Review of a minibinder against a RICIN domain-containing protein

The target was a RICIN domain-containing protein from Actinomycetes.

Target sequence: MRLFVTTAALLLAGTGLLADAAGASAATSSRGPEAHSAAQSFNQIRNAAFSQCIDAPGGALNVQLRLAPCSRSTGTRLWTFVPTGAANTFFVVNRASGFCMEVNNGTSTPGETVDEFTCNGSAAEQWVAEGLTLRHAGTNQCLDTVGGRGSNLMQFTCGQAVPAGAQSWIIE

Starting binder: MLSLSDLDPETLEHLLRVARNVAEDGKFPSADDSDDVIDVEVPDDDDDDEFLFFLVRNISFMRPLFKHFFPEFFEELMSQ

Folding the sequences together gives this model.
Amino acid sequence: MRLFVTTAALLLAGTGLLADAAGASAATSSRGPEAHSAAQSFNQIRNAAFSQCIDAPGGALNVQLRLAPCSRSTGTRLWTFVPTGAANTFFVVNRASGFCMEVNNGTSTPGETVDEFTCNGSAAEQWVAEGLTLRHAGTNQCLDTVGGRGSNLMQFTCGQAVPAGAQSWIIE
Amino acid sequence: MLSLSDLDPETLEHLLRVARNVAEDGKFPSADDSDDVIDVEVPDDDDDDEFLFFLVRNISFMRPLFKHFFPEFFEELMSQ
């Protein structure tokens, strides 16, 4: 009868330590846009708040970009970061369509839609990678979501993500 | 020596898709004077080498794109 108490105590000690280590390493460095800038592969761009990936529905010219379930087998949900030559500044090119991520007509309006358009090298298609954020070079606003899962993307004032992590992107 | 046949076929296919999108638009930022937009009639033939090399030499956006995927080949191409 005394042997049964000893077994139960051993099971509780192992589980608490694993959770702390996993949470700390996943959030930070090696998979953010800034750390990813040297990679030459096609990757998904995952929103930290909603765990969904940027999609260009149908790969169509001028389509609004949105969150969708992550899928490495779906070419409209894969992107590459192409250096512009300016520090930490990239074109973000869709694998399937070959179009560039842009703010619609490059307007400075907070909440303006983010779409894909013919790559032309303009400031409307240039994104500055800073930690986990992607800041639009033309307007100094950050890539954000209009709402939750499945919602369209927008530019919005950097640092005003709702919920926390809505302006945080993981390249993987 | 300067042939696309030695390059990774999946990456090359992506490059050609971007290049064809640019050609369909028909308006390009000039590679020489940064503010100019040139109206270029791109070769219609099936020679992907001629088509892509033309764009890389003449269209400012195509240079960072090509260099990103094929940096050593890009250096050889631009040295000629």
């Amino acid at each position: 009868m005394r042997l049964f108490v000893t077994t139960a105590a051993l099971l509780l000690a192992g589980t608490g330590l694993l959770a702390d280590a996993a949470g700390a390493s996943a959030a930070t460095s090696s998979r953010g846009p800034e750390a990813h800038s040297a990679a030459q592969s096609f990757n998904q761009i995952r929103n930290a708040a909603f765990s969904q990936c940027i999609d260009a529905p149908g790969g169509a010219l001028n389509v609004q970009l949105r969150l969708a379930p992550c899928s490495r087998s779906t070419g409209t949900r894969l992107w590459t970061f192409v250096p512009t030559g300016a520090a930490n500044t990239f074109f973000v090119v869709n694998r399937a369509s070959g179009f560039c991520m842009e703010v619609n007509n490059g307007t400075s309006t907070p909440g303006e839609t983010v779409d894909e358009f013919t790559c032309n090298g303009s400031a409307a298609e240039q994104w500055v990678a800073e930690g986990l954020t992607l800041r639009h070079a033309g307007t100094n606003q950050c890539l954000d979501t209009v709402g939750g899962r499945g919602s369209n993307l927008m530019q919005f004032t950097c640092g005003q993500a709702v919920p926390a992590g809505a302006q945080s992107w993981i390249i993987e | 020596m300067l042939s696309l046949s030695d390059l990774d076929p999946e990456t090359l296919e992506h490059l050609l898709r971007v290049a064809r999108n640019v050609a369909e638009d028909g308006k390009f930022p000039s590679a020489d004077d940064s503010d100019d937009v040139i109206d270029v009639e791109v070769p219609d033939d099936d020679d992907d080498d001629e088509f892509l090399f033309f764009l890389v030499r003449n269209i400012s956006f195509m240079r960072p794109l090509f260099k990103h995927f094929f940096p050593e080949f890009f250096e050889e191409l631009m040295s000629q």

All structures and binding outcomes here are predictions, with no measurements behind them.

Mutant 1 combined Pro29Val and Phe73Glu. Pro29, in a binder loop, grazed target Asn120, while Phe73 in helix 4 had no lasting target contact. Per the model, the pair probably enhanced recognition of the target, and it became the current lead. Val29 still only grazed Asn120, Glu73 stayed clear, and binder Leu65 lost its packing against target Val82. The contacts did not explain the gain.

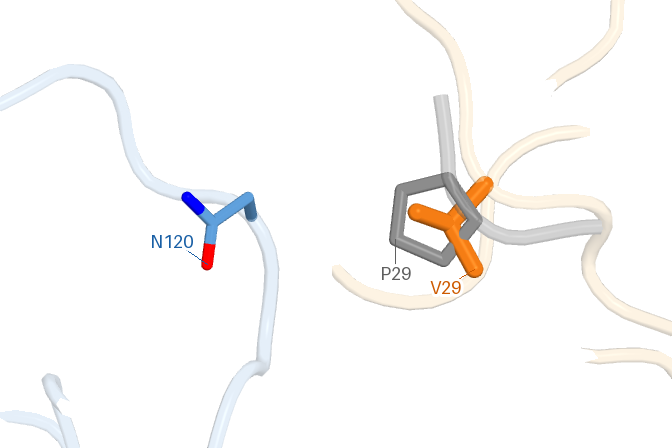
Pro29Val beside target Asn120, with the old side chain gray, the new one orange and the target blue, as in all close-ups. The close-ups each come from a single predicted structure, whose polar contacts are dashed; the description keeps to bonds found in a majority of the models.

Mutant 2 made Phe61Tyr and Pro64Ala in helix 3. Phe61 lay against target Phe91, Cys100 and Cys119, and Pro64 brushed target Val82, Pro83 and Phe91. These changes were predicted to hurt binding badly and were dropped. No reliable bound arrangement emerged. The added hydroxyl may have suited that largely nonpolar patch poorly, or losing proline may have altered the helix, but the effects could not be separated.

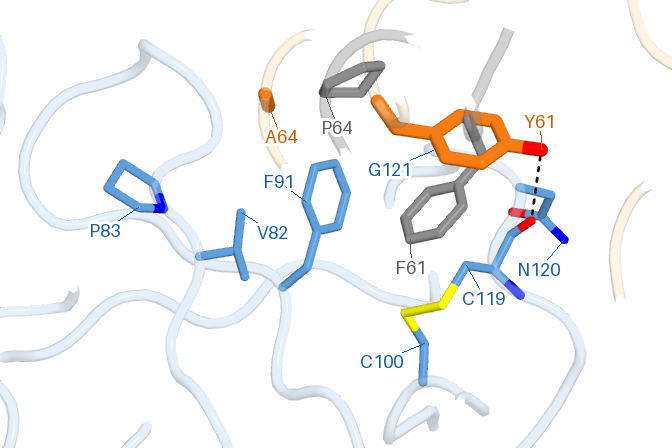
Phe61Tyr and Pro64Ala, with target residues including Val82, Pro83, Phe91, Cys100 and Cys119.

Mutant 3 made Arg17Asp in helix 1. Arg17 hydrogen-bonded to the backbone of target Ala96 and rested against Ser97 in the same loop. Carrying Arg17Asp, the binder was severely impaired in modelled binding, and the current lead stood. The mutant could not be placed on the target with confidence. Aspartate reverses the charge and cannot donate a hydrogen bond, a plausible mismatch for backbone carbonyls.

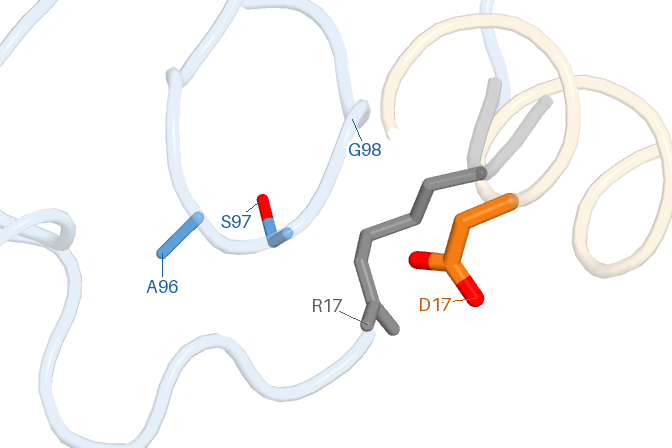
Arg17Asp laid onto the earlier pose, beside target Ala96, Ser97 and Gly98.

Mutant 4 combined Glu13Gln and Asp25Asn in helix 1 with His68Tyr in helix 3. Glu13 grazed target Arg95, Asp25 lay against target Thr118, and His68 hydrogen-bonded to target Thr80 while covering Val82 and Pro83 on that strand. This binder underperformed the current lead in predicted binding and was set aside. It sat differently, with Tyr68 against target Ser41, Thr80 and Pro83 but without the hydrogen bond. Gln13 lost contact, Asn25 kept it, and binder Glu10 gained a salt bridge to target Arg95. The larger ring may have displaced the binder, though no change was tested alone.

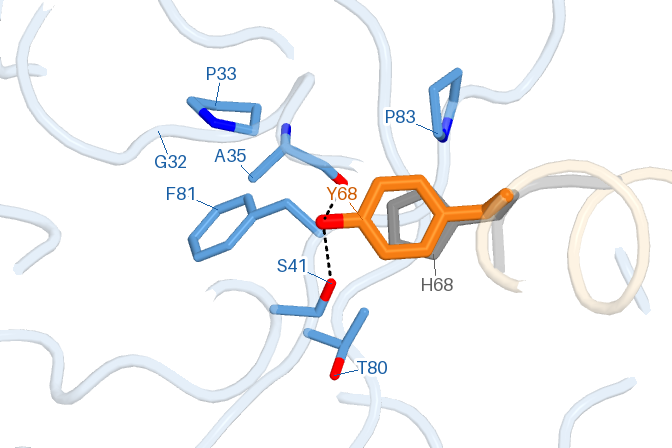
His68Tyr near target Ser41, Thr80, Phe81 and Pro83, with the old binder laid onto the new pose.

Mutant 5 made His14Glu in helix 1. His14 lay against target Phe42 and Arg95 and hydrogen-bonded to the latter's backbone. Per the model, the change probably impaired recognition greatly, and it was not kept. No dependable complex was found. Despite the nearby arginine, a carboxylate was probably a poor substitute for a ring beside target Phe42.

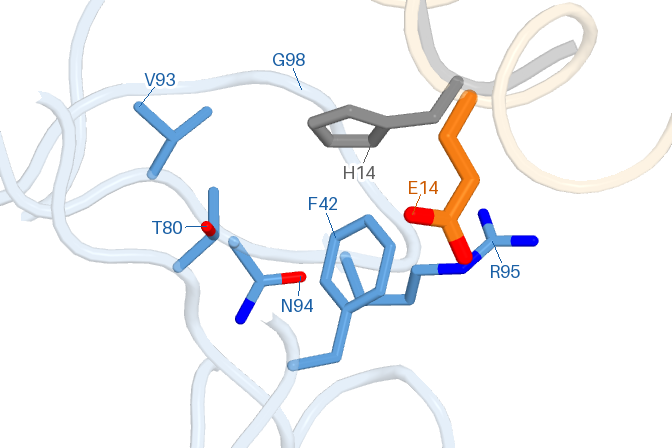
His14Glu laid onto the earlier pose, near target Phe42, Thr80, Val93 and Arg95.

Mutant 6 made Pro64Arg in helix 3, where proline lightly touched target Val82, Pro83 and Phe91. This change was computed to hurt binding substantially and was discarded. Arg64 reached target Thr84, packing against it and hydrogen-bonding to its backbone, but the binder shifted and its His68 lost the bond to target Thr80. Accommodating the long, charged side chain apparently cost more than the new contact returned.

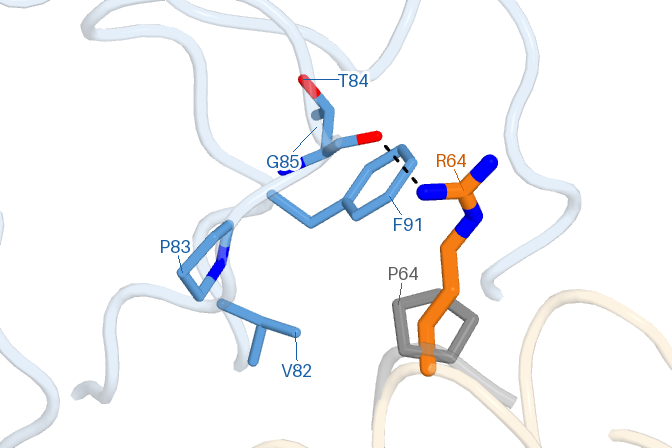
Pro64Arg with target Val82, Pro83, Thr84, Gly85 and Phe91.

Mutant 7 made His14Phe, replacing the helix 1 histidine that touched target Phe42 and Arg95 and bonded to the Arg95 backbone. Carrying His14Phe, the binder was improved in predicted binding and became the current lead. Phe14 gave up the hydrogen bond, kept both packing partners and added target Thr80 and Val93. Together with the glutamate result, this suggested that the site rewarded a nonpolar ring more than a polar interaction.

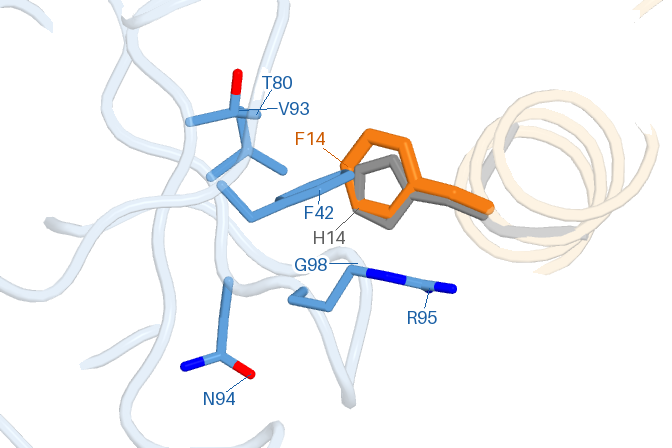
His14Phe among target Phe42, Thr80, Val93 and Arg95.

Mutant 8 combined Leu15Val and Asp25Ser in helix 1 with Lys27Arg in the following loop. Only Asp25 had a steady partner, target Thr118. This binder outperformed the current lead in modelled binding and replaced it. Ser25 still lay against Thr118, and the other two made no lasting contact. A small, neutral side chain may have suited that spot, but the contacts gave no clear reason and no single change could be credited.

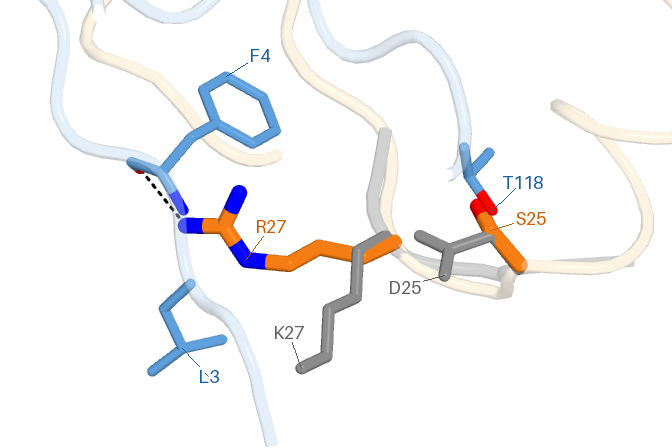
Asp25Ser and Lys27Arg with target Leu3, Phe4 and Thr118, the old binder laid onto the new pose.

Mutant 9 paired Asp8Glu in a loop with Phe69Tyr in helix 3. Asp8 grazed target Ala38, and Phe69 rested on target Phe42 and Thr80. Per the model, the pair probably left recognition about the same, and the current lead stayed. Glu8 had no steady contact, while Tyr69 hydrogen-bonded to target Thr80 and the backbone of target Gln40, packing on Gln40 instead of Phe42. Binder His68 also met Gln40, and binder Arg17 gained a bond to the target's Arg95 backbone. The new contacts may simply have offset lost aromatic packing.

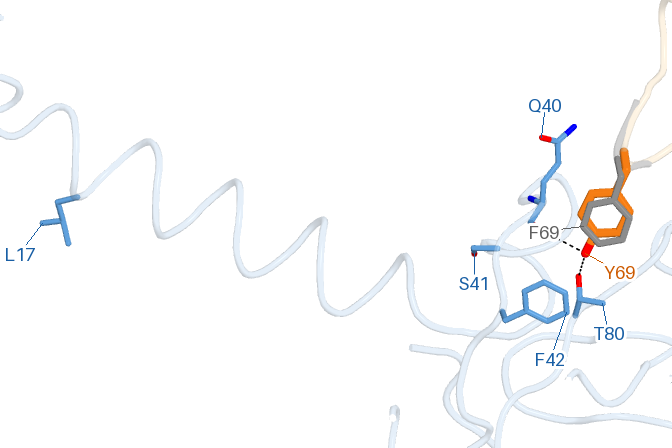
Phe69Tyr with target Leu17, Gln40, Ser41, Phe42 and Thr80.

Mutant 10 made Phe28Tyr at a loop position with no lasting target contact. The change made little difference to predicted binding and was not adopted. Tyr28 also stayed off the target, so its hydroxyl presumably had nothing to add there.

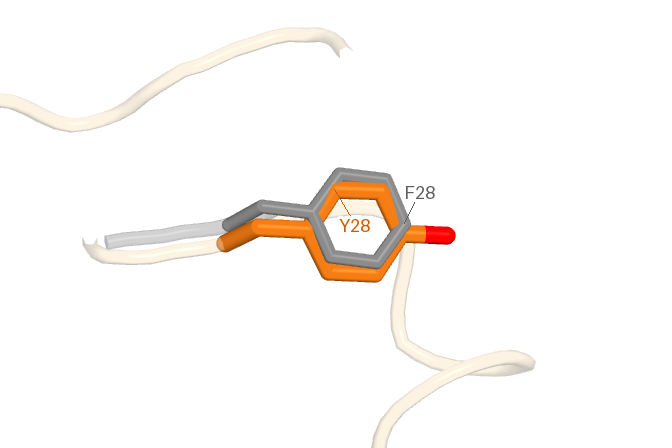
Phe28Tyr, with no target residue close enough to draw.

Mutant 11 made Thr11Asp in helix 1, where threonine just reached target Ala38. With this change, the binder was greatly impaired in expected binding, and the current lead remained. The model found no convincing placement. So light a contact hardly explained the loss, although a charge near the interface or a disturbed helix could have contributed.

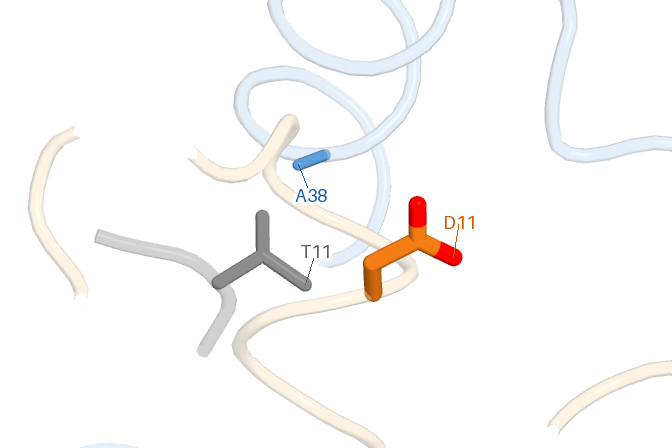
Thr11Asp laid onto the earlier pose, beside target Ala38.

Mutant 12 made Lys67Gln and His68Lys in helix 3. Lys67 had no steady partner, while His68 by now hydrogen-bonded to the backbone of target Phe81 and lay against target Val82 and Pro83. This binder roughly matched the current lead in computed binding and was not carried forward. In a shifted pose, Lys68 bonded to target Thr80 and the Phe81 backbone and packed against Phe81 and Val82. Binder Pro64 also settled against Val82, and Gln67 stayed clear. Lysine, another hydrogen-bond donor, seemed able to stand in for histidine along this strand.

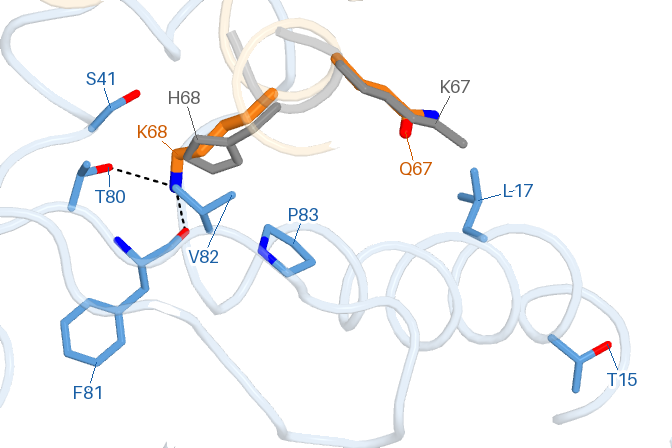
His68Lys and Lys67Gln near target Thr80, Phe81, Val82 and Pro83.

Mutant 13 made Asp48Glu in helix 2, where aspartate had no persistent target contact. Per the model, the change probably enhanced recognition, and this became the current lead. Glu48 did not engage the target either, so contacts offered no explanation. Glutamate generally favors helices more than aspartate does and may have steadied the fold.

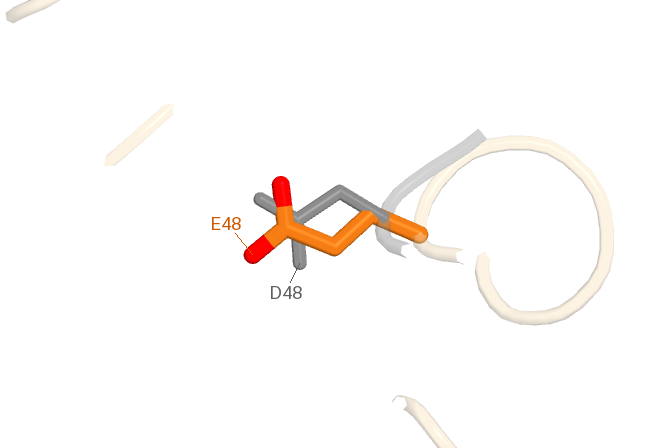
Asp48Glu, with no target residue near enough to appear.

Mutant 14 paired Asn21Asp in helix 1 with Val29Glu in the loop. Asn21 hydrogen-bonded to the backbone of target Ser97 and Gly98 and lay against target Phe99, while Val29 grazed target Asn120. The pair was predicted to hurt binding and was dropped. Asp21 only brushed target Ser97, Phe99 and Thr118, and Glu29 skimmed target Asn120, Gly121 and Ser122. Binder Phe14 exchanged target Thr80 and Val93 for Gly98, binder Arg17 left target Ser97 and gained a bond to the Arg95 backbone, and binder Arg27 met target Phe117. Losing the amide donor at position 21 was a likely cause, though it was not isolated.

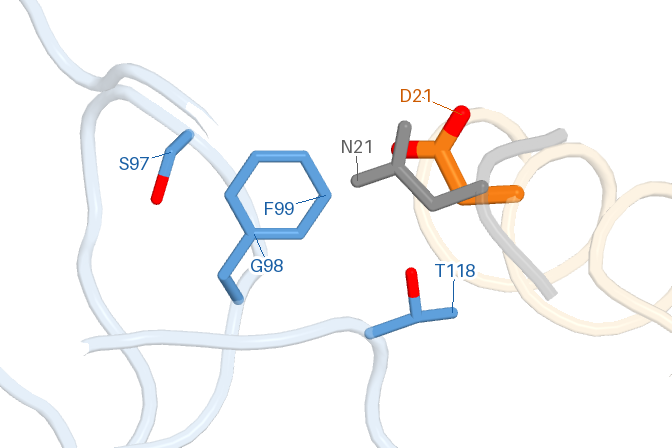
Asn21Asp with target Ser97, Gly98, Phe99 and Thr118.

Mutant 15 made Phe69Met, replacing the helix 3 ring that rested on target Phe42 and Thr80. Carrying it, the binder was essentially unchanged in modelled binding, and Phe69 was retained. Met69 touched only Phe42, binder His68 regained its bond to target Thr80, and binder Phe61 lost contact with target Asn120. A flexible nonpolar side chain apparently served about as well as a ring.

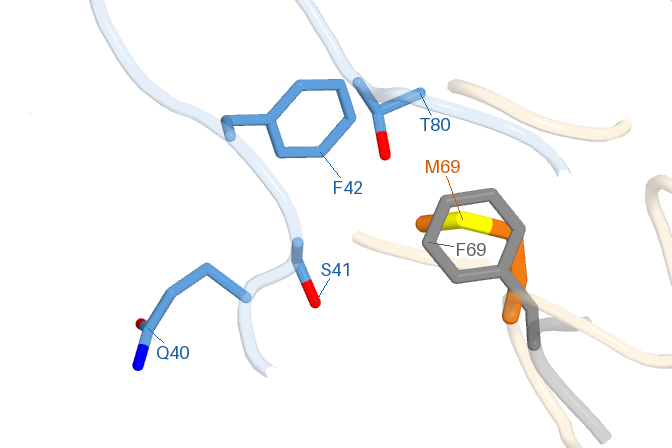
Phe69Met with target Gln40, Ser41, Phe42 and Thr80.

Mutant 16 made Arg17Asn in helix 1, where arginine bonded to the backbone of target Ala96 and leaned on target Ser97. This binder about equalled the current lead in predicted binding and did not replace it. Asn17 hydrogen-bonded to the Ser97 backbone instead. Neither length nor positive charge therefore seemed necessary, and the similarly sized aspartate had probably suffered from its negative charge or lack of a donor.

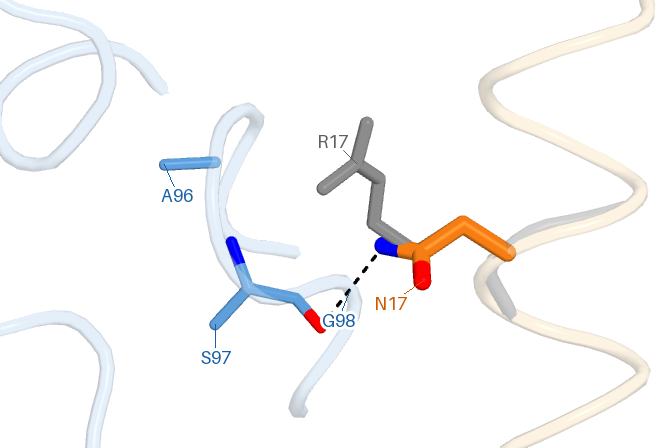
Arg17Asn beside target Ala96, Ser97 and Gly98, with the old binder laid onto the new pose.

Mutant 17 combined Asn21Gly in helix 1, Val29Ile in the loop and Phe61Arg in helix 3. Asn21 engaged target Ser97, Gly98 and Phe99, Val29 grazed target Asn120, and Phe61 covered target Phe91, Cys100, Cys119, Asn120 and Gly121. Per the model, the set probably impaired recognition severely, and it was discarded. The binder shifted, Gly21 only brushed target Thr118, and Ile29 and Arg61 made no steady contact. Binder His68 also lost its bond to the target's Phe81 backbone. Removing both an amide and a well-packed ring plausibly undid two anchors, though their shares were unknown.

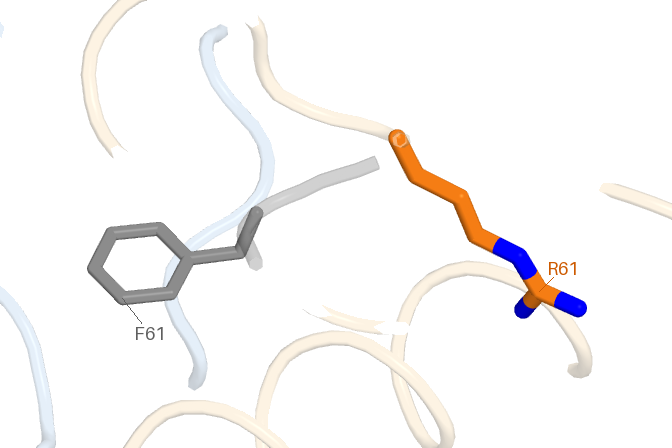
Phe61Arg, with the old binder laid onto the new pose and no target residue close enough to draw.

Mutant 18 made Phe69Tyr alone, at the helix 3 contact with target Phe42 and Thr80. It did not appreciably change predicted binding and was not kept. Tyr69 again left Phe42, packed against target Gln40 and hydrogen-bonded to its backbone and to Thr80. As in mutant 9, this looked like an even trade of nonpolar packing for polar contacts.

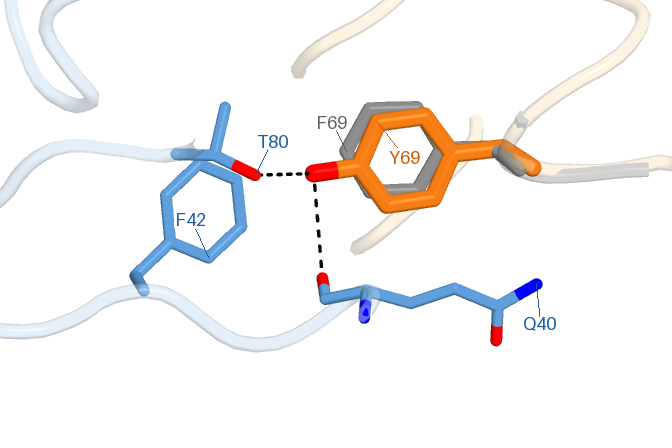
Phe69Tyr with target Gln40, Phe42 and Thr80.

The best design overall was mutant 13, which carried Pro29Val, Phe73Glu, His14Phe, Leu15Val, Asp25Ser, Lys27Arg and Asp48Glu. It was predicted to bind far better than the starting binder, and its interface was modelled with confidence.

Final binder: MLSLSDLDPETLEFVLRVARNVAESGRFVSADDSDDVIDVEVPDDDDEDEFLFFLVRNISFMRPLFKHFFPEEFEELMSQ

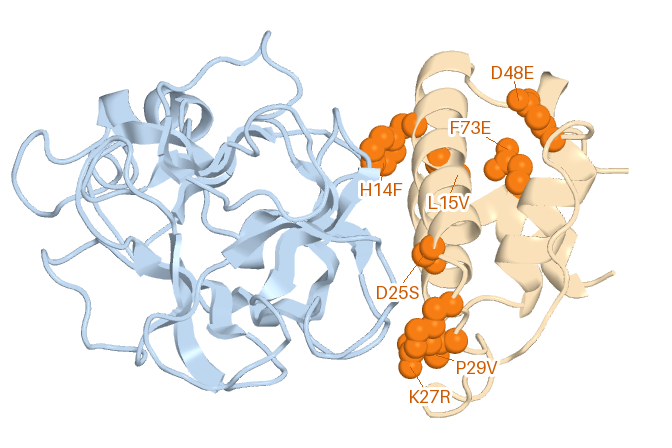
The whole final complex, with the target pale blue, the binder pale orange and side chains that differ from the start as orange spheres.

The predictions favored an interface carried by helices 1 and 3, each with a nonpolar aromatic anchor: binder Phe14 against target Phe42, Thr80, Val93 and Arg95, and binder Phe61 against the patch around target Phe91, Cys100 and Cys119. They also favored hydrogen-bond donors facing the target backbone, with Arg or Asn at binder position 17 and Asn at 21 along target Ala96 to Gly98, and His or Lys at binder position 68 beside target Phe81. Binder position 69 accepted Phe, Met or Tyr. Binder Val18, never varied, lay on target Gly98, and binder Ser25 lay on target Thr118. Some gains came without new contacts, so positions away from the interface also deserved attention.

The predictions disfavored acidic side chains at binder positions 11, 14 and 17, and arginine at 64. On the weaker evidence of combined changes, they also argued against Asp or Gly at 21, Tyr or Arg at 61, and Tyr at 68. An added hydrogen bond or salt bridge was not enough to improve predicted binding when existing contacts were lost in exchange.